# Fitting a nanobody to a helix and its neighboring strands

How does a protein grip a surface where greasy side chains lie among charged ones? Covering hydrocarbon releases ordered water, but covering a charge or a backbone polar group is costly unless the binder supplies a partner. That was the problem posed by this site on a peptidase S24/S26A/S26B/S26C domain-containing protein from unclassified Candidatus Rokubacteria.

Target sequence: MIDLLRDVLAREGACWVREASPSMAPLVRPGDELCLTPVPPARLRAGALVGYRRADRLVVHRVLARRRAFVVTKGDALGDPDSPVAWEDVVGRVVALRTPAGRRVDLAAFPWPLLDRALAVLAVVGARFEPGGPAWKALRAPFHLVARLARGAR

Starting nanobody: QVQLQESGGGLVQAGGSLRLSCAKSGRTYGTDIMGWFRQAPGKEREFVAAILWRSGSTNYADSVKGRFTILRDKGMNTAYLQMNSLEPEDTAVYYCAADEVFPLRAEEFQFWGQGTQVTVSS

All structures and binding effects here were computed, and none was tested by experiment. Numbering runs sequentially along each chain, without an antibody scheme.

At the start, the nanobody's CDR2 lay against the target helix bearing L4, V8 and R11. Its CDR3 reached both that helix and the target strands around W16 and L58. Each mutant was made from, and compared with, the best design so far, called the template.

## I33S

With I33S in CDR1, predicted binding was weaker. The isoleucine had only grazed target M1 and L4, and the serine mutant had no reliable pose. A small polar side chain may have left that greasy corner less sheltered.

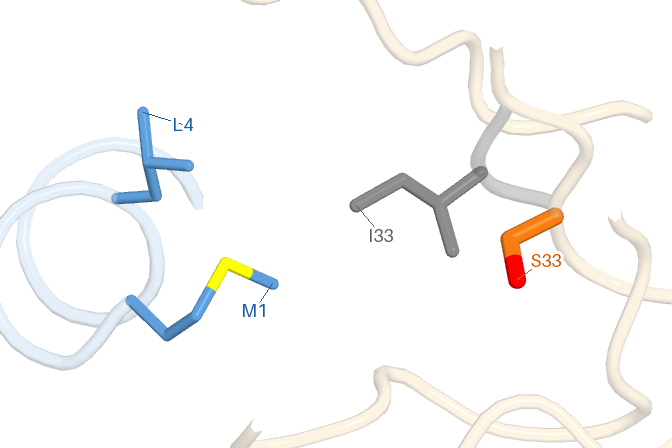
Binder I33S near target M1 and L4, with the old side chain gray, the new one orange and target residues blue. These views use one predicted model apiece and draw its polar contacts as dashes; the text follows the consensus of the predictions, so the two can differ.

## V101E

V101E in CDR3 made the modelled interaction much weaker. Valine had rested against target W16, R18 and E33, whereas the mutant could not be placed with confidence. Charge repulsion from target E33 was one possible cause, lost nonpolar packing another.

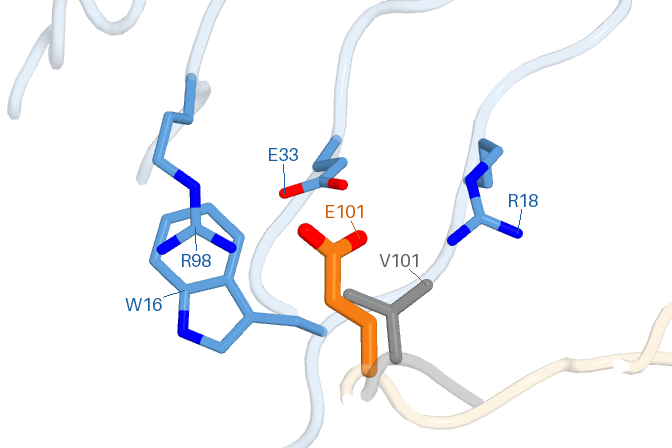
V101E laid onto the template's pose, with target W16, R18, E33 and R98.

## V101Q

The neutral counterpart, V101Q, was also computed to be highly unfavorable, again without a dependable pose. Charge alone therefore could not explain both results. The spot beside target W16 probably suited a compact hydrocarbon better than a longer polar chain.

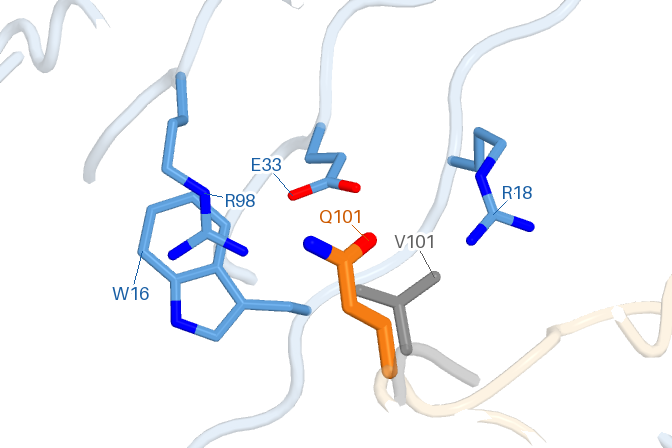
V101Q laid onto the template's pose, with target W16, R18, E33 and R98.

## A106P

A106P in CDR3 left predicted binding essentially unchanged. Alanine had made no lasting contact, while proline leaned on target M1. The extra contact brought no clear benefit, and the template stayed.

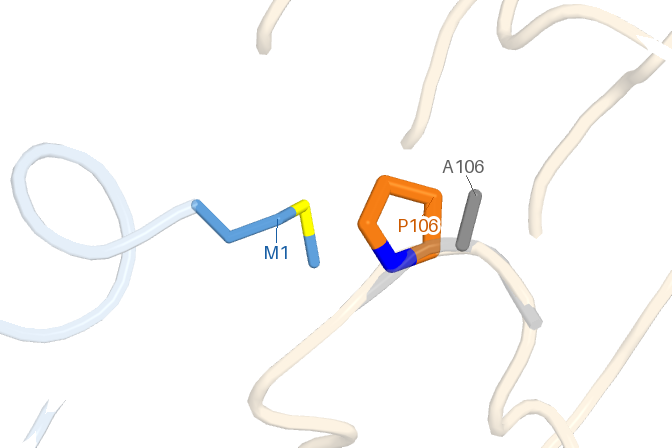
A106P beside target M1.

## P103S, R105S and E108D

When P103S, R105S and E108D were combined in CDR3, the modelled interface deteriorated sharply. In the template, P103 had brushed target M1, R105 had lain against target R57, and E108 had skimmed target R18 and A20. The mutant's pose was uncertain, and no single mutation could be blamed.

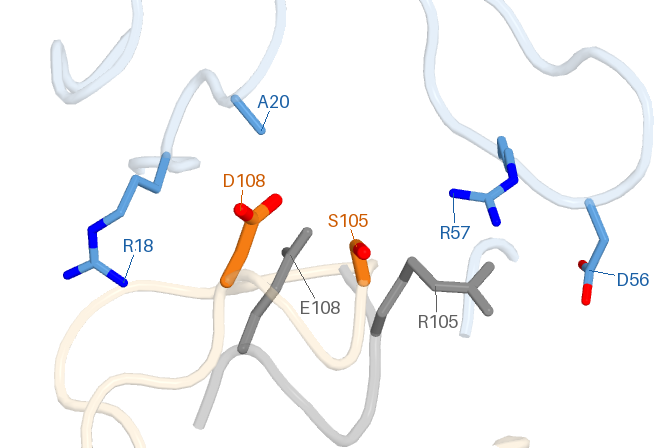
R105S and E108D, with target R18, A20, D56 and R57.

## S57D

S57D in CDR2 was computed to be roughly neutral. Serine's hydrogen bond and packing with target R11 gave way to a salt bridge, and binder L52 picked up target L4. The ion pair may only have repaid the cost of stripping water from its charges.

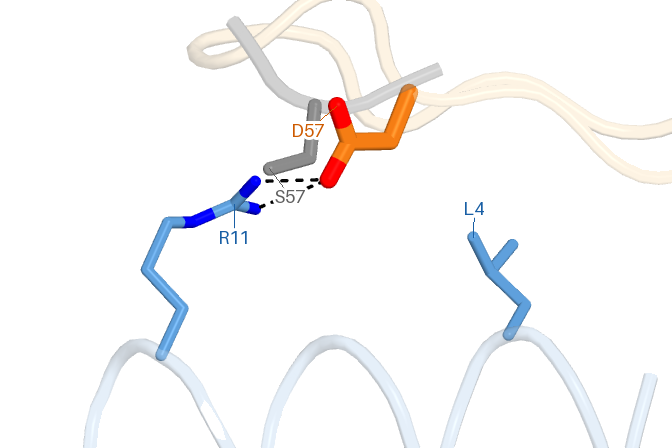
S57D with target L4 and R11.

## S57I

With S57I, the modelled interaction got stronger. Isoleucine gave up the hydrogen bond to target R11 but packed against both that residue and V8, plausibly covering more of the helix's nonpolar surface. This mutant became the template.

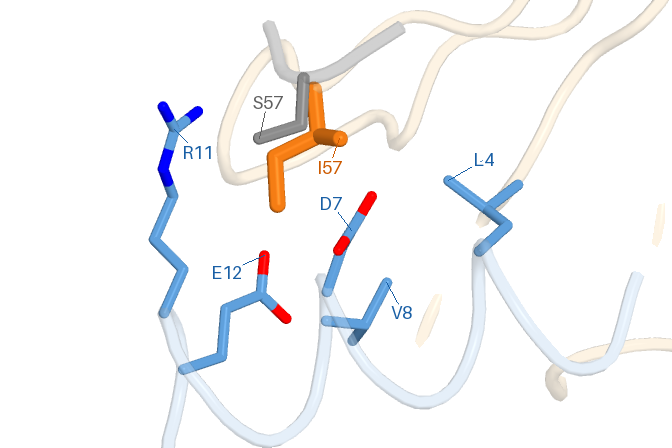
S57I with target L4, D7, V8, R11 and E12.

## F102I

F102I in CDR3 weakened predicted binding. The phenylalanine had nestled among target M1, L4, L5 and C15. Isoleucine kept C15 and the backbone hydrogen bond to W16, and touched V8, but lost the other three. Binder S55 and P103 also lost packing. A branched chain apparently could not span the hollow as the ring had.

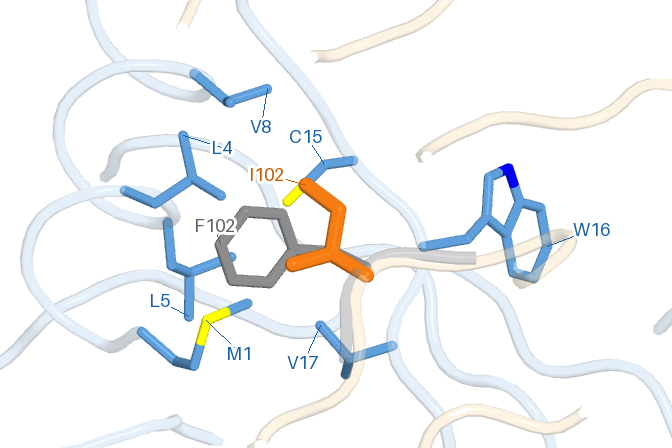
F102I with target M1, L4, L5, V8, C15, W16 and V17.

## Y29D, D32L and I57S

The modelled interface improved with Y29D and D32L in CDR1 together with the reversion I57S. Position 29 had no stable contact in either form. L32 just reached target C15, which the aspartate had not, and S57 hydrogen-bonded to target D7 in place of isoleucine's packing on V8 and R11.

Elsewhere, binder S55 moved from target E12 to R11, binder L52 gained target D7, and F47 replaced P103 against target M1. The gain could not be assigned to any one mutation, and all three entered the template.

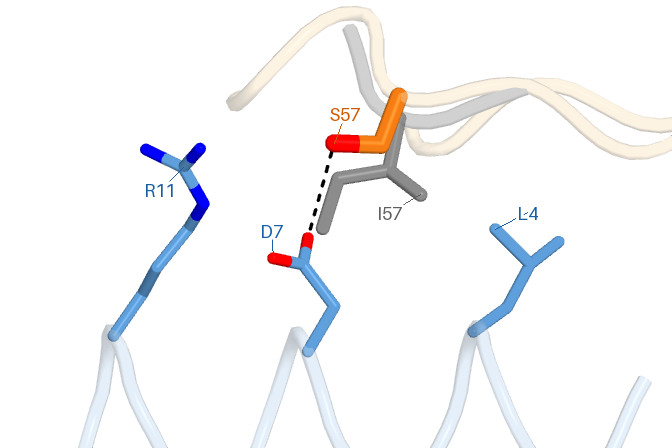
I57S with target L4, D7 and R11, the earlier binder laid onto the new pose.

## L52Y

Predicted binding was far weaker with L52Y in CDR2. Leucine had sat against target L4, D7 and V8. Tyrosine kept only V8 of these and reached E12, while binder S55 left target R11. The larger ring seemed a poor fit for this seat on the helix.

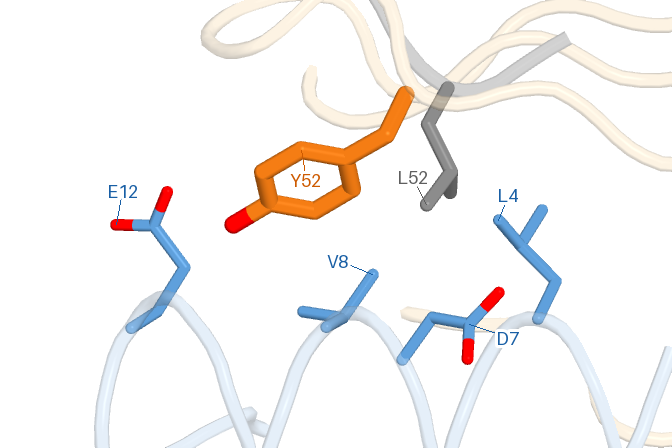
L52Y with target L4, D7, V8 and E12.

## R105G

R105G in CDR3 was computed to be unfavorable. The arginine had packed against target R57 despite their like charges. Glycine made no steady contact, the pose shifted, and binder V101 lost target V17. The packing may have outweighed the repulsion, or glycine may have loosened the loop.

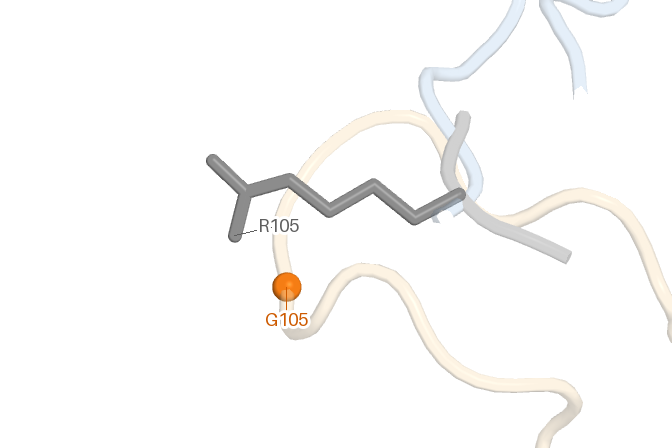
R105G, with the earlier binder laid onto the new pose and no target residue near enough to draw.

## R54S

After R54S in CDR2, the modelled interaction got weaker. The salt bridge to target E12 disappeared, and serine found no replacement partner. Binder L104 gained target E19 while V101 lost target V17, but the missing ion pair was the simplest explanation.

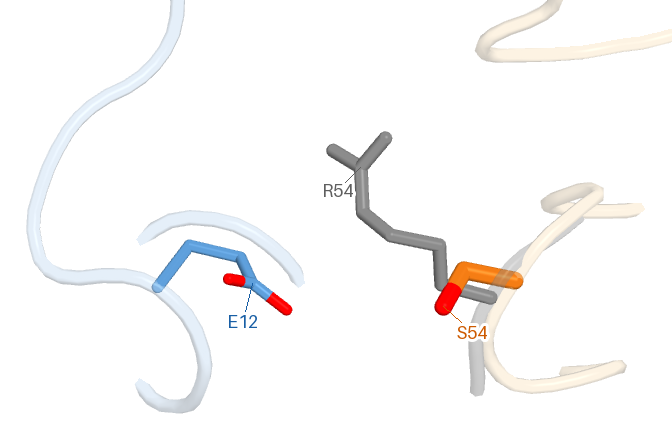
R54S with target E12.

## L52Q, N59M and F102I

Together, L52Q and N59M in CDR2 and F102I in CDR3 were computed to be strongly unfavorable. Q52 retained only target V8. M59 packed on target M1, D3 and L4 but lacked asparagine's hydrogen bond to the M1 backbone. I102 kept C15 and the W16 backbone bond, losing target M1, L4, L5, V17 and a backbone bond to R18. Thinner coverage of the helix was a plausible cause, though the individual effects could not be separated.

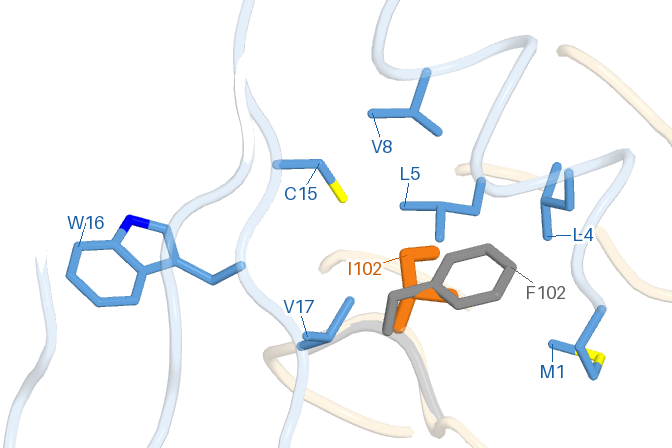
F102I in the triple mutant, with target M1, L4, L5, V8, C15, W16 and V17.

## L52R

The modelled interface deteriorated badly with L52R. Arginine held target V8 but lost L4 and D7. Binder S57 gained a hydrogen bond to target R11, yet S55 lost its packing there, and binder R54's salt bridge to target E12 broke. All three replacements at position 52 had thus lost the same helix contacts, suggesting that leucine's size and nonpolar shape mattered.

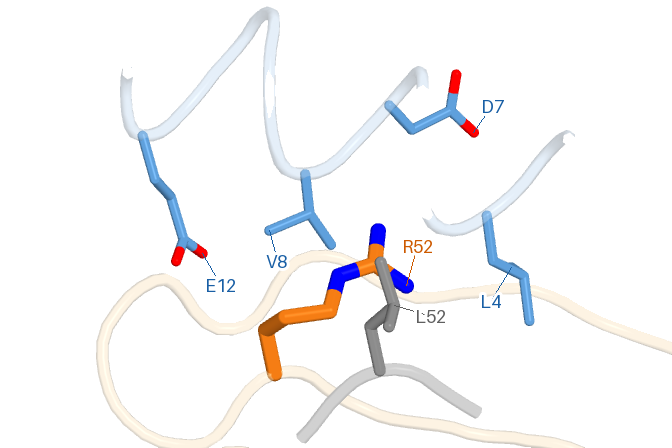
L52R with target L4, D7, V8 and E12.

## E108V

E108V in CDR3 made little difference to predicted binding. Glutamate had been marginally in touch with target R18 and A20, and valine's backbone now hydrogen-bonded to R18. This peripheral position seemed tolerant, and the template was kept.

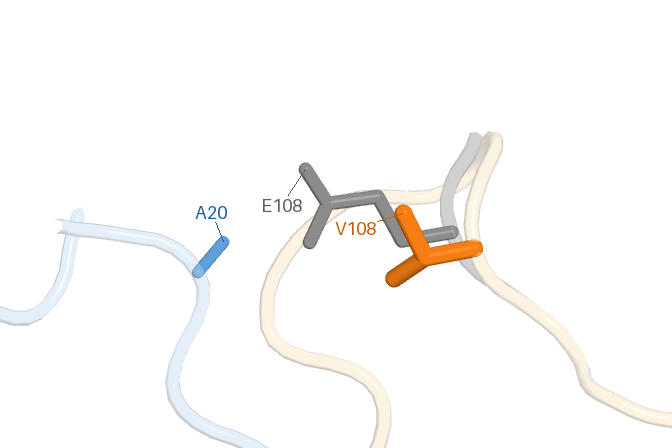
E108V near target A20.

## F102Y

With F102Y, predicted binding was weaker. Tyrosine preserved the ring's packing and the backbone bonds to target W16 and R18, and added hydrogen bonds to the backbone of target M1 and L5. The contacts did not explain the loss, although burying a hydroxyl may have cost more than those bonds returned.

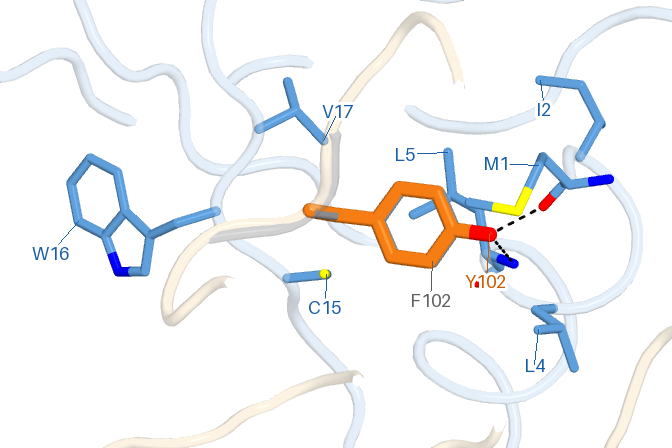
F102Y with target M1, I2, L4, L5, C15, W16 and V17.

## L104M

L104M in CDR3 was computed to be favorable. Leucine had packed on target V17, R18 and L58. Methionine kept these, added E19, V59 and V60, and formed a backbone hydrogen bond with L58. Binder I33 also gained target M1, while V101 lost target V17. The longer, flexible chain probably fitted further along the strands, and the mutation joined the template.

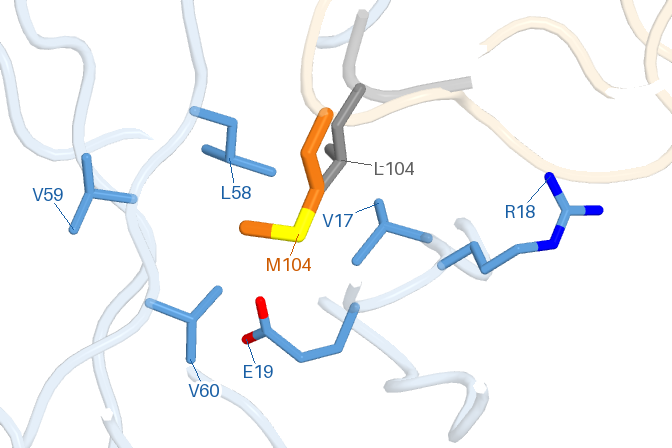
L104M with target V17, R18, E19, L58, V59 and V60.

## S57N

Predicted binding held about steady with S57N, and the template stayed. Asparagine kept serine's hydrogen bond to target D7, while binder L52 lost that residue and F102 lost target C15. Position 57 again appeared accommodating.

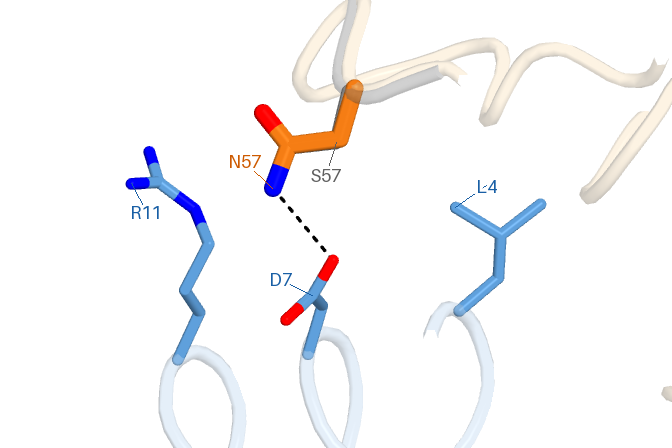
S57N with target L4, D7 and R11.

## The final design

The best design overall carried Y29D, D32L and L104M, with position 57 back at serine. Its predicted binding was far stronger than at the start, and its interface was modelled with confidence.

Final nanobody: QVQLQESGGGLVQAGGSLRLSCAKSGRTDGTLIMGWFRQAPGKEREFVAAILWRSGSTNYADSVKGRFTILRDKGMNTAYLQMNSLEPEDTAVYYCAADEVFPMRAEEFQFWGQGTQVTVSS

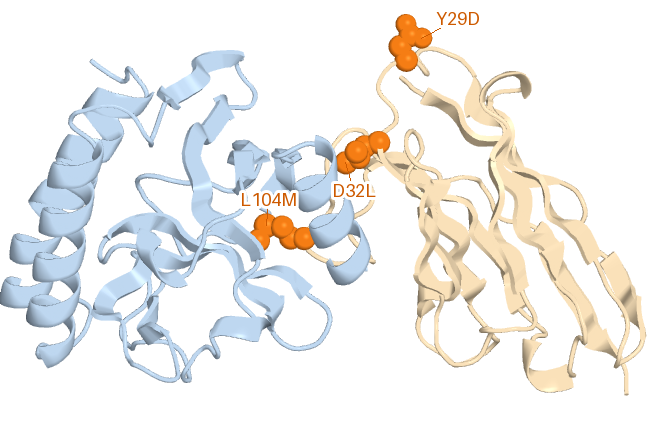
The final complex, with the target pale blue, the binder pale orange and side chains that differ from the start as orange spheres.

## What this target wants from a binder

The predictions favored well-fitted nonpolar side chains at the center: phenylalanine at binder position 102 between helix and strand, compact valine at 101 against target W16, methionine at 104 along the strands, and leucine at 52 on the helix. Isoleucine at 33 was preferred to serine. Backbone hydrogen bonds from binder 102 and 104 to target W16, R18 and L58 accompanied this packing.

Around that center, they favored keeping binder R54 opposite target E12 and binder R105 against target R57. Binder D99 paired with target R18 in both the starting and final models, but was never varied. Positions 57, 106 and 108 allowed more freedom.

The changes to avoid, by these predictions, were long polar chains at 101, bulky or charged ones at 52, and either losing the ring or adding a hydroxyl at 102. An extra hydrogen bond or salt bridge did not by itself ensure stronger predicted binding.